Side-chain edits to a nanobody against a bacterial oxidoreductase domain

This site asks a binder to cover nonpolar side chains on helices, satisfy the backbone of a neighboring strand, and accommodate charged and polar groups around the rim. The target is a bacterial pyruvate/ketoisovalerate oxidoreductase catalytic domain-containing protein, and the binder is a nanobody. All structures and binding outcomes here are computed predictions, not measurements.

Target sequence: MDTGKHGKRVSRRKDKMTERIIVAGEGGQGIMLLGKVLAEAGMLGGKYVTWLPAYGAEVRGGTAHCMVTLSDSPIGSPYIEKADTAIILNSPSFGKFKNRVKQNGVFFVNSSLVEPKQLKGFRMFWHPFTSIAVETGNIKVANMVAIGCLLAFKEVVTKKSVLAVIQNHTPADRPQIGEVNRRALEEGMKLA

Starting nanobody: QVQLVESGGGLVQAGGSLRLSCAASGYTSSIKVYGWFRQAPGKEREGVAAMFASSGYALYADSVKGRFTISRDKGKNTVYLQMDSLKPEDTATYYCAASVGSGPYLYFAHWGQGTQVTVSS

The two are predicted to dock like this:
Amino acid sequence: MDTGKHGKRVSRRKDKMTERIIVAGEGGQGIMLLGKVLAEAGMLGGKYVTWLPAYGAEVRGGTAHCMVTLSDSPIGSPYIEKADTAIILNSPSFGKFKNRVKQNGVFFVNSSLVEPKQLKGFRMFWHPFTSIAVETGNIKVANMVAIGCLLAFKEVVTKKSVLAVIQNHTPADRPQIGEVNRRALEEGMKLA
Amino acid sequence: QVQLVESGGGLVQAGGSLRLSCAASGYTSSIKVYGWFRQAPGKEREGVAAMFASSGYALYADSVKGRFTISRDKGKNTVYLQMDSLKPEDTATYYCAASVGSGPYLYFAHWGQGTQVTVSS
């Protein structure tokens, strides 16, 4: 508060943010799209962003993943050793990535496919993302439910930017795809 | 390499209109998103409008929605910002920007020098 009375730029100086996100699950669960939506939404908001998908042999044992870094400052390496946030959509990925989240980090885990379990020193959100996606009209939008849940907990990107990215990826002749993704995002935002 | 040059700024009365132009040259096929940003003295730069190069879908800041329109002439590699119903608070230096995808990195990598818009009451 001190500097606000001097006419300085105090009101505009918020915390610079950097959020490192590991997204993991099975290849058919839209893991790469989940990360790409977060990345493009961050870029539209003027952030520095990296999106690093898994390659070759790393896509084994029923797992796929990508790494997304969103930052108000330039990013040195797109590789994430320890994430701030992990979004985990299946059981093998939970096993593979449970040790890849930094102390006091947060997990968003799909309880439709992963048995709930508390890991000491972490914030855990267990929600049935797949089941909610099915109820919303399409099992393939569990990734958007998960994004919604993340945004309700921590607004790493805006809903508006996410919707714009969804629209950009929606074929012009299939607008219902955009609508079901939007509904899934909104259902996810109710969970946190 | 991508180069962006803005034009069309100037002095206008409140309630008036201006059309900004942004000529893009160089390796423009690499551009994924065109953006307009603005910065008033003593304030942080803020996004005004953005448009996906592929789909043409546009996004606007709440403060300008309904008054500003981003558009593009693909044949001329030119992006426009039509600014209607201008208010004194729209006074700022306006920047055209372009994003590219390069390996894992995404950000607005290319910026013009800016064009001044001044809205008088």

Numbering runs sequentially along each chain, without an antibody scheme. The nanobody's CDR2 lies against target Leu44 and the helix spanning Lys160 to Asn168. Its CDR3 covers target Met43 and forms backbone hydrogen bonds with target Val49 and Trp51. Each step edits the current lead, initially this starting nanobody, and only an improvement is carried forward.

Step 1 is P104W. Binder Pro104 touches target Pro78 and pairs with the Trp51 backbone. Predicted binding strength is lower than for the current lead. Tryptophan keeps both contacts and adds target Leu52, so the contacts do not explain the drop.

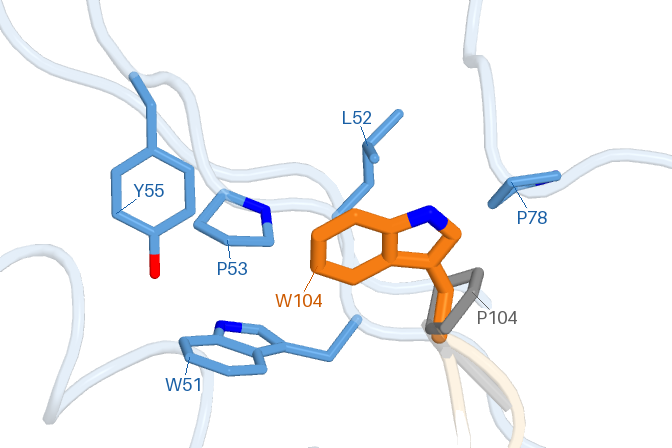
P104W near target Trp51, Leu52 and Pro78, with the old side chain gray, the new one orange and target residues blue. Here and below, any dashes link polar atoms that lie close in one sampled model; the discussion ignores those that don't recur across predictions.

Step 2 is F52Y. Binder Phe52 rests against target Leu44, Ala164, Val165 and Asn168. The edit appears inconsequential for modeled binding. Tyrosine gains a hydrogen bond to target Glu40 but leaves Ala164 and Val165, perhaps an even trade of packing for polar contact.

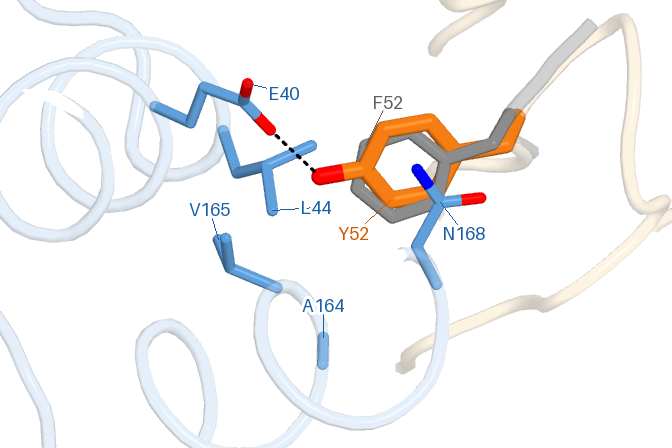
F52Y near target Glu40, Leu44 and Asn168.

Step 3 is F52Y/S55R/F108L. Binder Phe52 touches the target helices, Ser55 hydrogen-bonds to target Asn168, and Phe108 covers target Met43. As a result of these edits, predicted affinity falls. Arg55 bonds to the target's Asn168 backbone and Leu108 meets target Tyr48. The nanobody shifts, and the backbone bond with target Trp51 passes from Pro104 to Tyr105, possibly a poorer strand alignment.

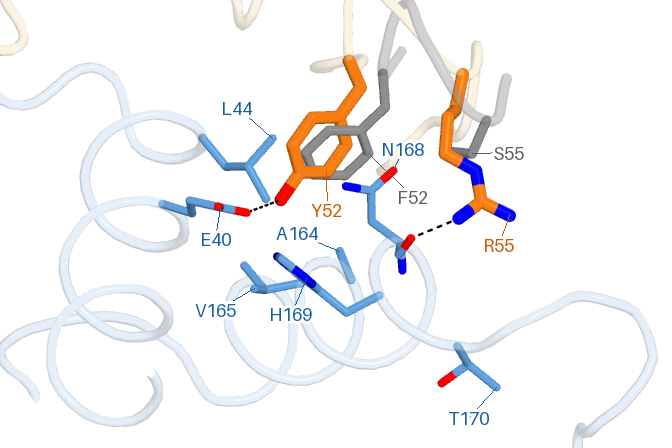
F52Y and S55R near target Glu40 and Asn168.

Step 4 is L59R. Binder Leu59 sits among target Leu44, Lys160 and Ala164. This variant is predicted to bind far worse, and has no reliable placement. Arginine probably fits badly because it brings positive charge onto a nonpolar patch beside a lysine.

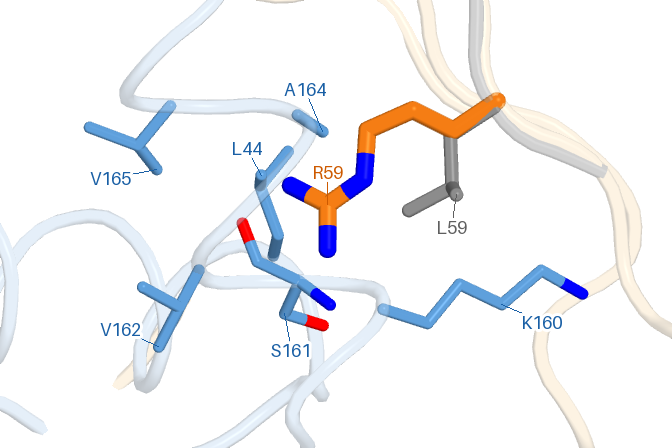
L59R overlaid on the earlier pose, near target Leu44, Lys160 and Ala164.

Step 5 is L59I/Y105R/Y107R. Binder Leu59 occupies that same patch, Tyr105 touches target Thr50 and bonds to the Gly76 backbone, and Tyr107 meets target Tyr48. What these edits do is sharply reduce predicted binding, leaving the pose uncertain. Replacing two aromatic rings with neighboring positive charges may disrupt packing along the strand, though no edit is isolated.

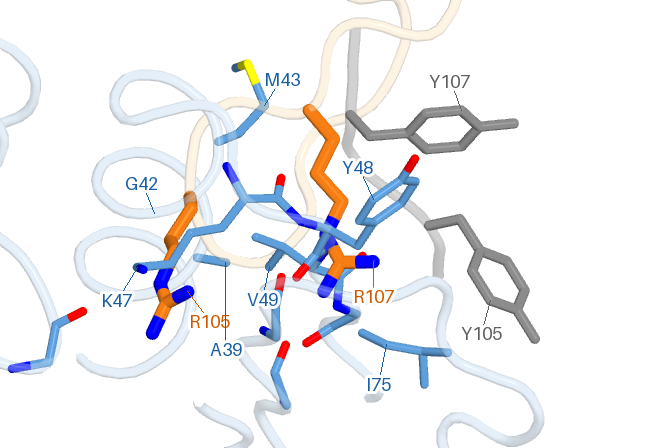
Y105R and Y107R overlaid on the earlier pose, near target Tyr48 and Thr50.

Step 6 is S55F. Binder Ser55 hydrogen-bonds to target Asn168. Computed binding strength is far lower than for the current lead, with no dependable geometry. Phenylalanine cannot replace the hydroxyl's bond, and its bulk may crowd this polar edge.

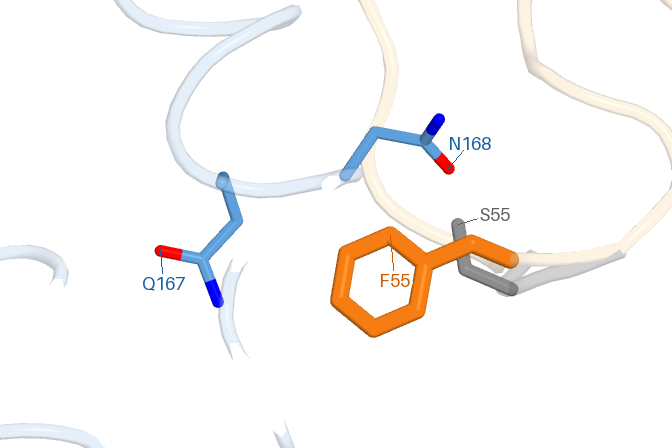
S55F near target Gln167 and Asn168.

Step 7 is P104R/L106A/F108Y. Binder Pro104 touches target Pro78, Leu106 covers target Ala39, Met43 and Val49, and Phe108 shares Met43. The combination appears highly detrimental to predicted binding. New contacts cannot be trusted, but alanine plausibly leaves the nonpolar surface under position 106 uncovered.

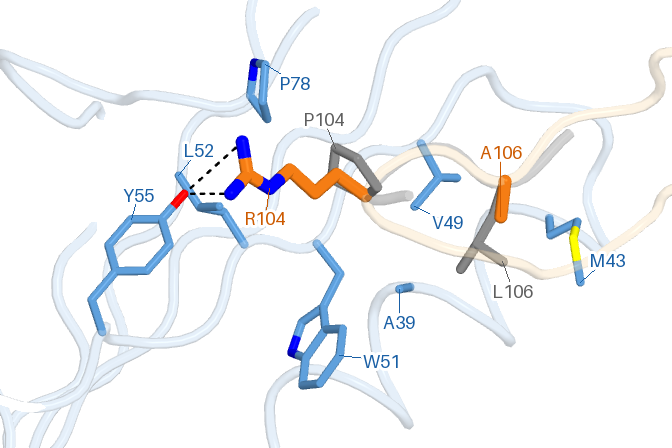
L106A and P104R near target Ala39, Met43 and Pro78.

Step 8 is S99T/P104G/Y105S. The original binder residues touch target Met43, Pro78 and Thr50, respectively. With these edits, much of the expected affinity is lost, and no clear pose emerges. Removing both a rigid proline and an aromatic ring may leave CDR3 too loose to pair with the strand.

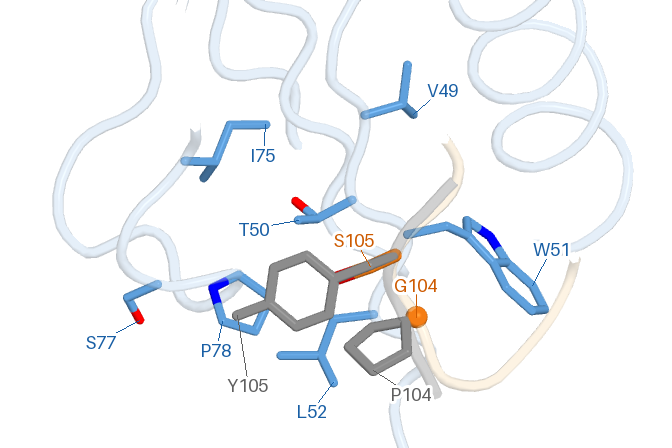
P104G and Y105S near target Thr50, Trp51 and Pro78.

Step 9 is F52Y/L106M/Y107F. Binder Phe52 lies on the target helices, Leu106 on target Ala39, Met43 and Val49, and Tyr107 on target Tyr48. This variant is predicted to bind better and becomes the current lead. Tyr52 bonds to target Glu40, and Phe107 keeps its aromatic partner. Met106 trades packing against target Val49 for Trp51 while retaining the Val49 backbone bond. F52Y alone is neutral, so methionine's flexible reach may help, but its share cannot be separated from the other edits.

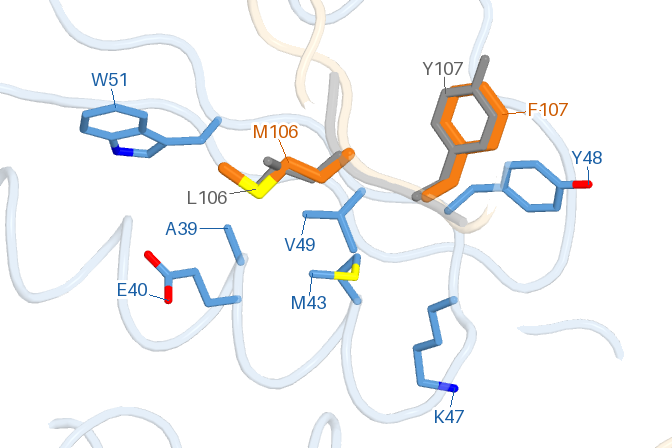
L106M and Y107F near target Met43, Tyr48 and Trp51.

Step 10 is P104G/M106L/F108Y. Binder Pro104 touches target Pro78, Met106 spans target Ala39, Met43 and Trp51, and Phe108 now meets target Met43 and Gly46. The effect is to reduce modeled binding. The backbone bonds survive and Tyr108 keeps both partners, but Gly104 loses target Pro78 and Leu106 packs against target Met43 alone. Thinner packing around the strand is a likely cause.

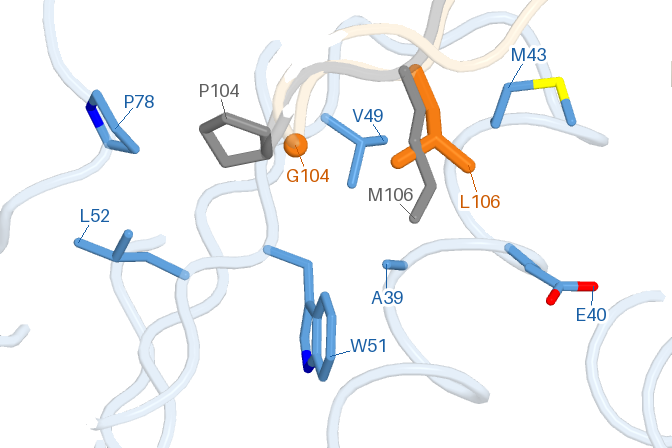
M106L and P104G near target Met43, Trp51 and Pro78.

Step 11 is Y52L/S99T/M106T. Binder Tyr52 bonds to target Glu40, while Ser99 and Met106 both contact target Met43. Predicted binding strength falls far below the current lead's, and the placement is unreliable. Leucine lacks the hydroxyl and threonine lacks methionine's reach, so both loops may lose their hold together.

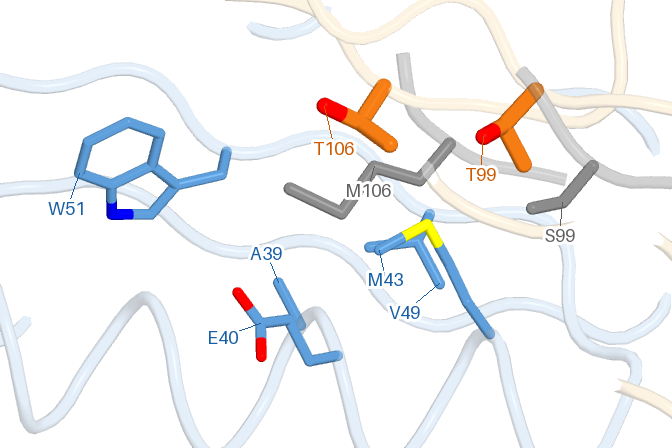
M106T and S99T near target Ala39, Met43 and Trp51.

Step 12 is M106Y. Binder Met106 lies across target Ala39, Met43 and Trp51. The edit appears detrimental to computed binding. Tyrosine adds packing against target Glu40 and Val49 but loses Ala39. A rigid ring with a polar tip may suit this space less well than a flexible chain, despite touching more residues.

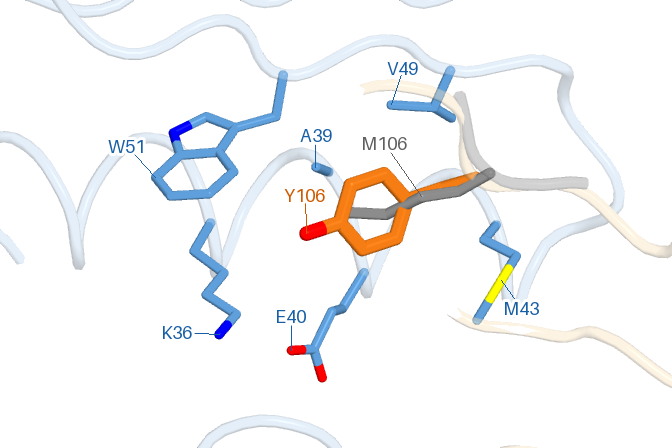
M106Y near target Ala39, Glu40 and Met43.

Step 13 is P104I. Binder Pro104 contacts target Pro78 and the Trp51 backbone. As a result of the edit, predicted affinity is neither gained nor lost, so proline stays. Isoleucine adds target Thr50 and Leu52, while binder Met106 loses target Trp51, and these changes may cancel.

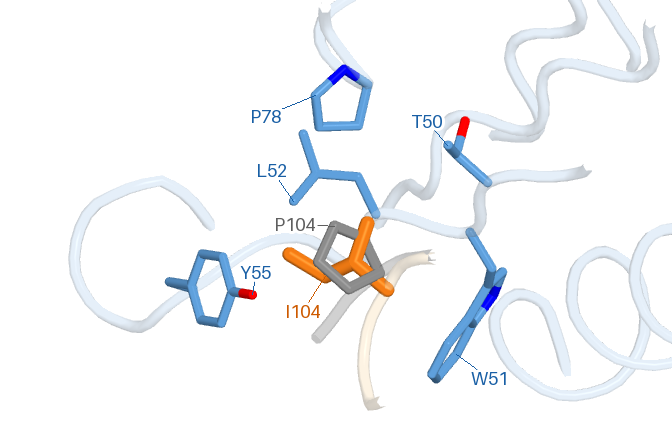
P104I near target Thr50, Leu52 and Pro78.

Step 14 is S99H. Binder Ser99 touches target Met43. This variant is expected to bind about the same and is not kept. Histidine holds that contact and binder Met106 gains packing against target Val49, suggesting room for a larger residue with little reward.

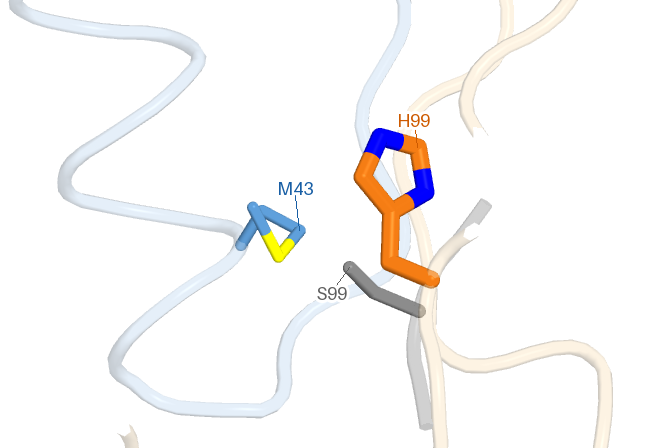
S99H beside target Met43.

Step 15 is Y52G/L59K/P104I. Binder Tyr52 and Leu59 both touch target Leu44, and Pro104 touches target Pro78. What the combination does is greatly reduce predicted binding, with no settled pose. Since P104I alone is neutral, suspicion falls on CDR2, where glycine removes a ring and lysine brings positive charge near target Lys160, as L59R does.

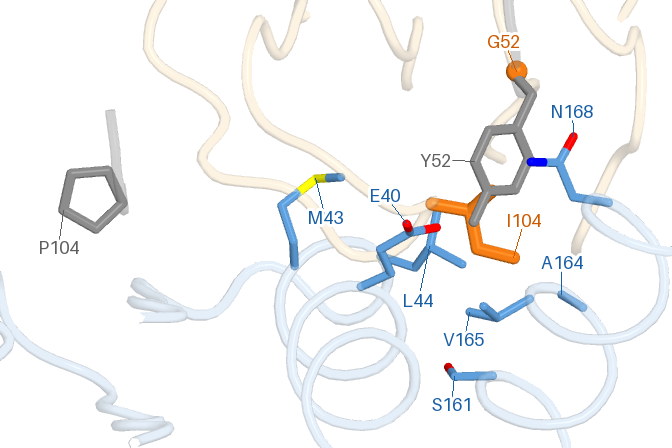
P104I and Y52G overlaid on the earlier pose, with target Glu40, Leu44 and Asn168.

Step 16 is Y52L/Y105I/M106T. Binder Tyr52 bonds to target Glu40, Tyr105 bonds to the target's Gly76 backbone, and Met106 covers target Met43. Modeled binding strength is far lower than for the current lead, and the new contacts are uncertain. Y52L/M106T also occurs in step 11, which implicates that pair, although losing the Tyr105 hydroxyl could contribute.

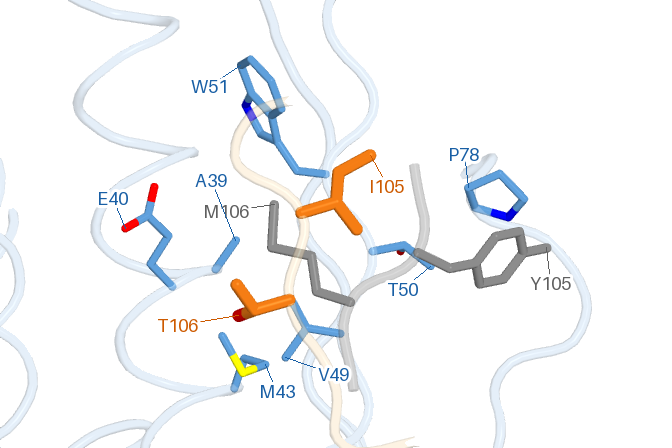
M106T and Y105I overlaid on the earlier pose, near target Met43, Thr50 and Trp51.

Step 17 is Y57L. Binder Tyr57 leans on target Ala164 and Gln167. The edit appears beneficial to predicted binding and joins the current lead. Leucine keeps both partners and adds target Asn168. Its smaller, branched side chain may sit more snugly on the helix, even though binder Leu59 loses target Ala164 and Met106 loses target Trp51.

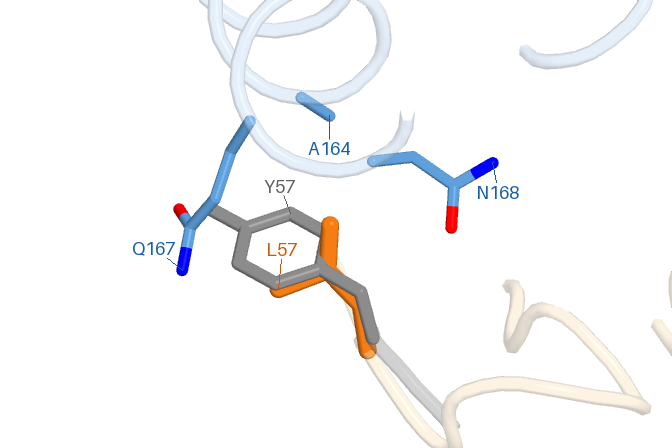
Y57L near target Ala164, Gln167 and Asn168.

Step 18 is A50P/S99T/F108Y. Binder Ala50 only grazes target Leu44, Ser99 touches target Met43, and Phe108 meets target Met43 and Gly46. With these edits, predicted affinity is gained, and all three are kept. Pro50 now rests against target Leu44, Thr99 keeps target Met43, and Tyr108 retains only target Gly46. Elsewhere, binder Tyr52 adds packing against target Glu40 and Leu59 gains target Ser161 and Ala164, while Val33 leaves target Met43. Closer seating of CDR2 may explain the gain, but no single edit can be credited. S99T and F108Y also occur in losing combinations, so a poor combination need not rule out each of its parts.

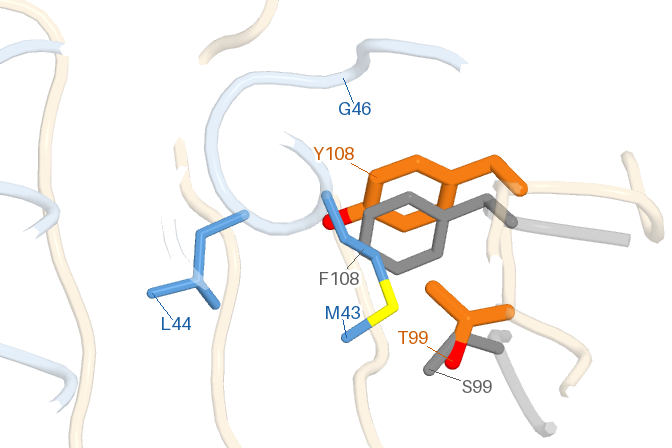
F108Y and S99T near target Met43, Leu44 and Gly46.

The best design overall carries A50P/F52Y/Y57L/S99T/L106M/Y107F/F108Y and is predicted to bind far better than the start, with a confidently modeled interface.

Final nanobody: QVQLVESGGGLVQAGGSLRLSCAASGYTSSIKVYGWFRQAPGKEREGVAPMYASSGLALYADSVKGRFTISRDKGKNTVYLQMDSLKPEDTATYYCAATVGSGPYMFYAHWGQGTQVTVSS

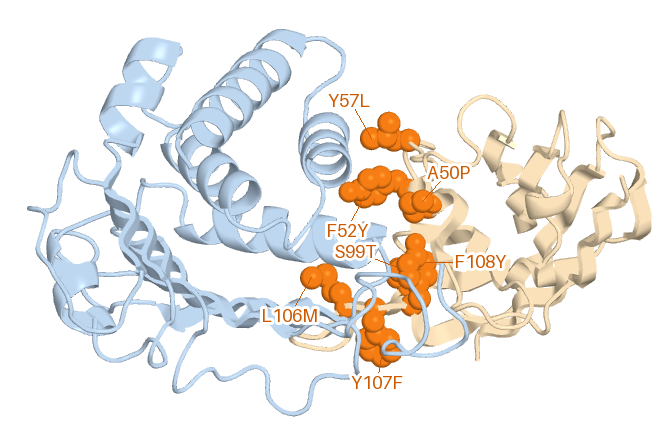
The final complex, with the target pale blue, the binder pale orange and side chains that differ from the start as orange spheres.

On the helical side, the predictions favor compact nonpolar binder residues: Leu57 and Leu59 around target Ala164 and, as part of a combination, Pro50 against target Leu44. Position 52 suits an aromatic ring, with tyrosine able to reach target Glu40. At the rim, the favored design keeps a small, polar Ser55 for target Asn168, with salt bridges from binder Lys32 to target Glu40 and binder Asp62 to target Lys160, neither tested by an edit.

Along the strand, the predictions favor backbone pairing from binder positions 104 and 106 to target Trp51 and Val49. That pairing is accompanied by proline or isoleucine at 104, a flexible nonpolar chain such as methionine at 106 over target Met43, and aromatic rings at 105, 107 and 108. Position 99 is more tolerant. Single edits argue against arginine at 59, phenylalanine at 55, tryptophan at 104 and tyrosine at 106. Combined edits argue, less directly, against short side chains at 106, glycine at 104 and removing the rings at 52, 105 or 107.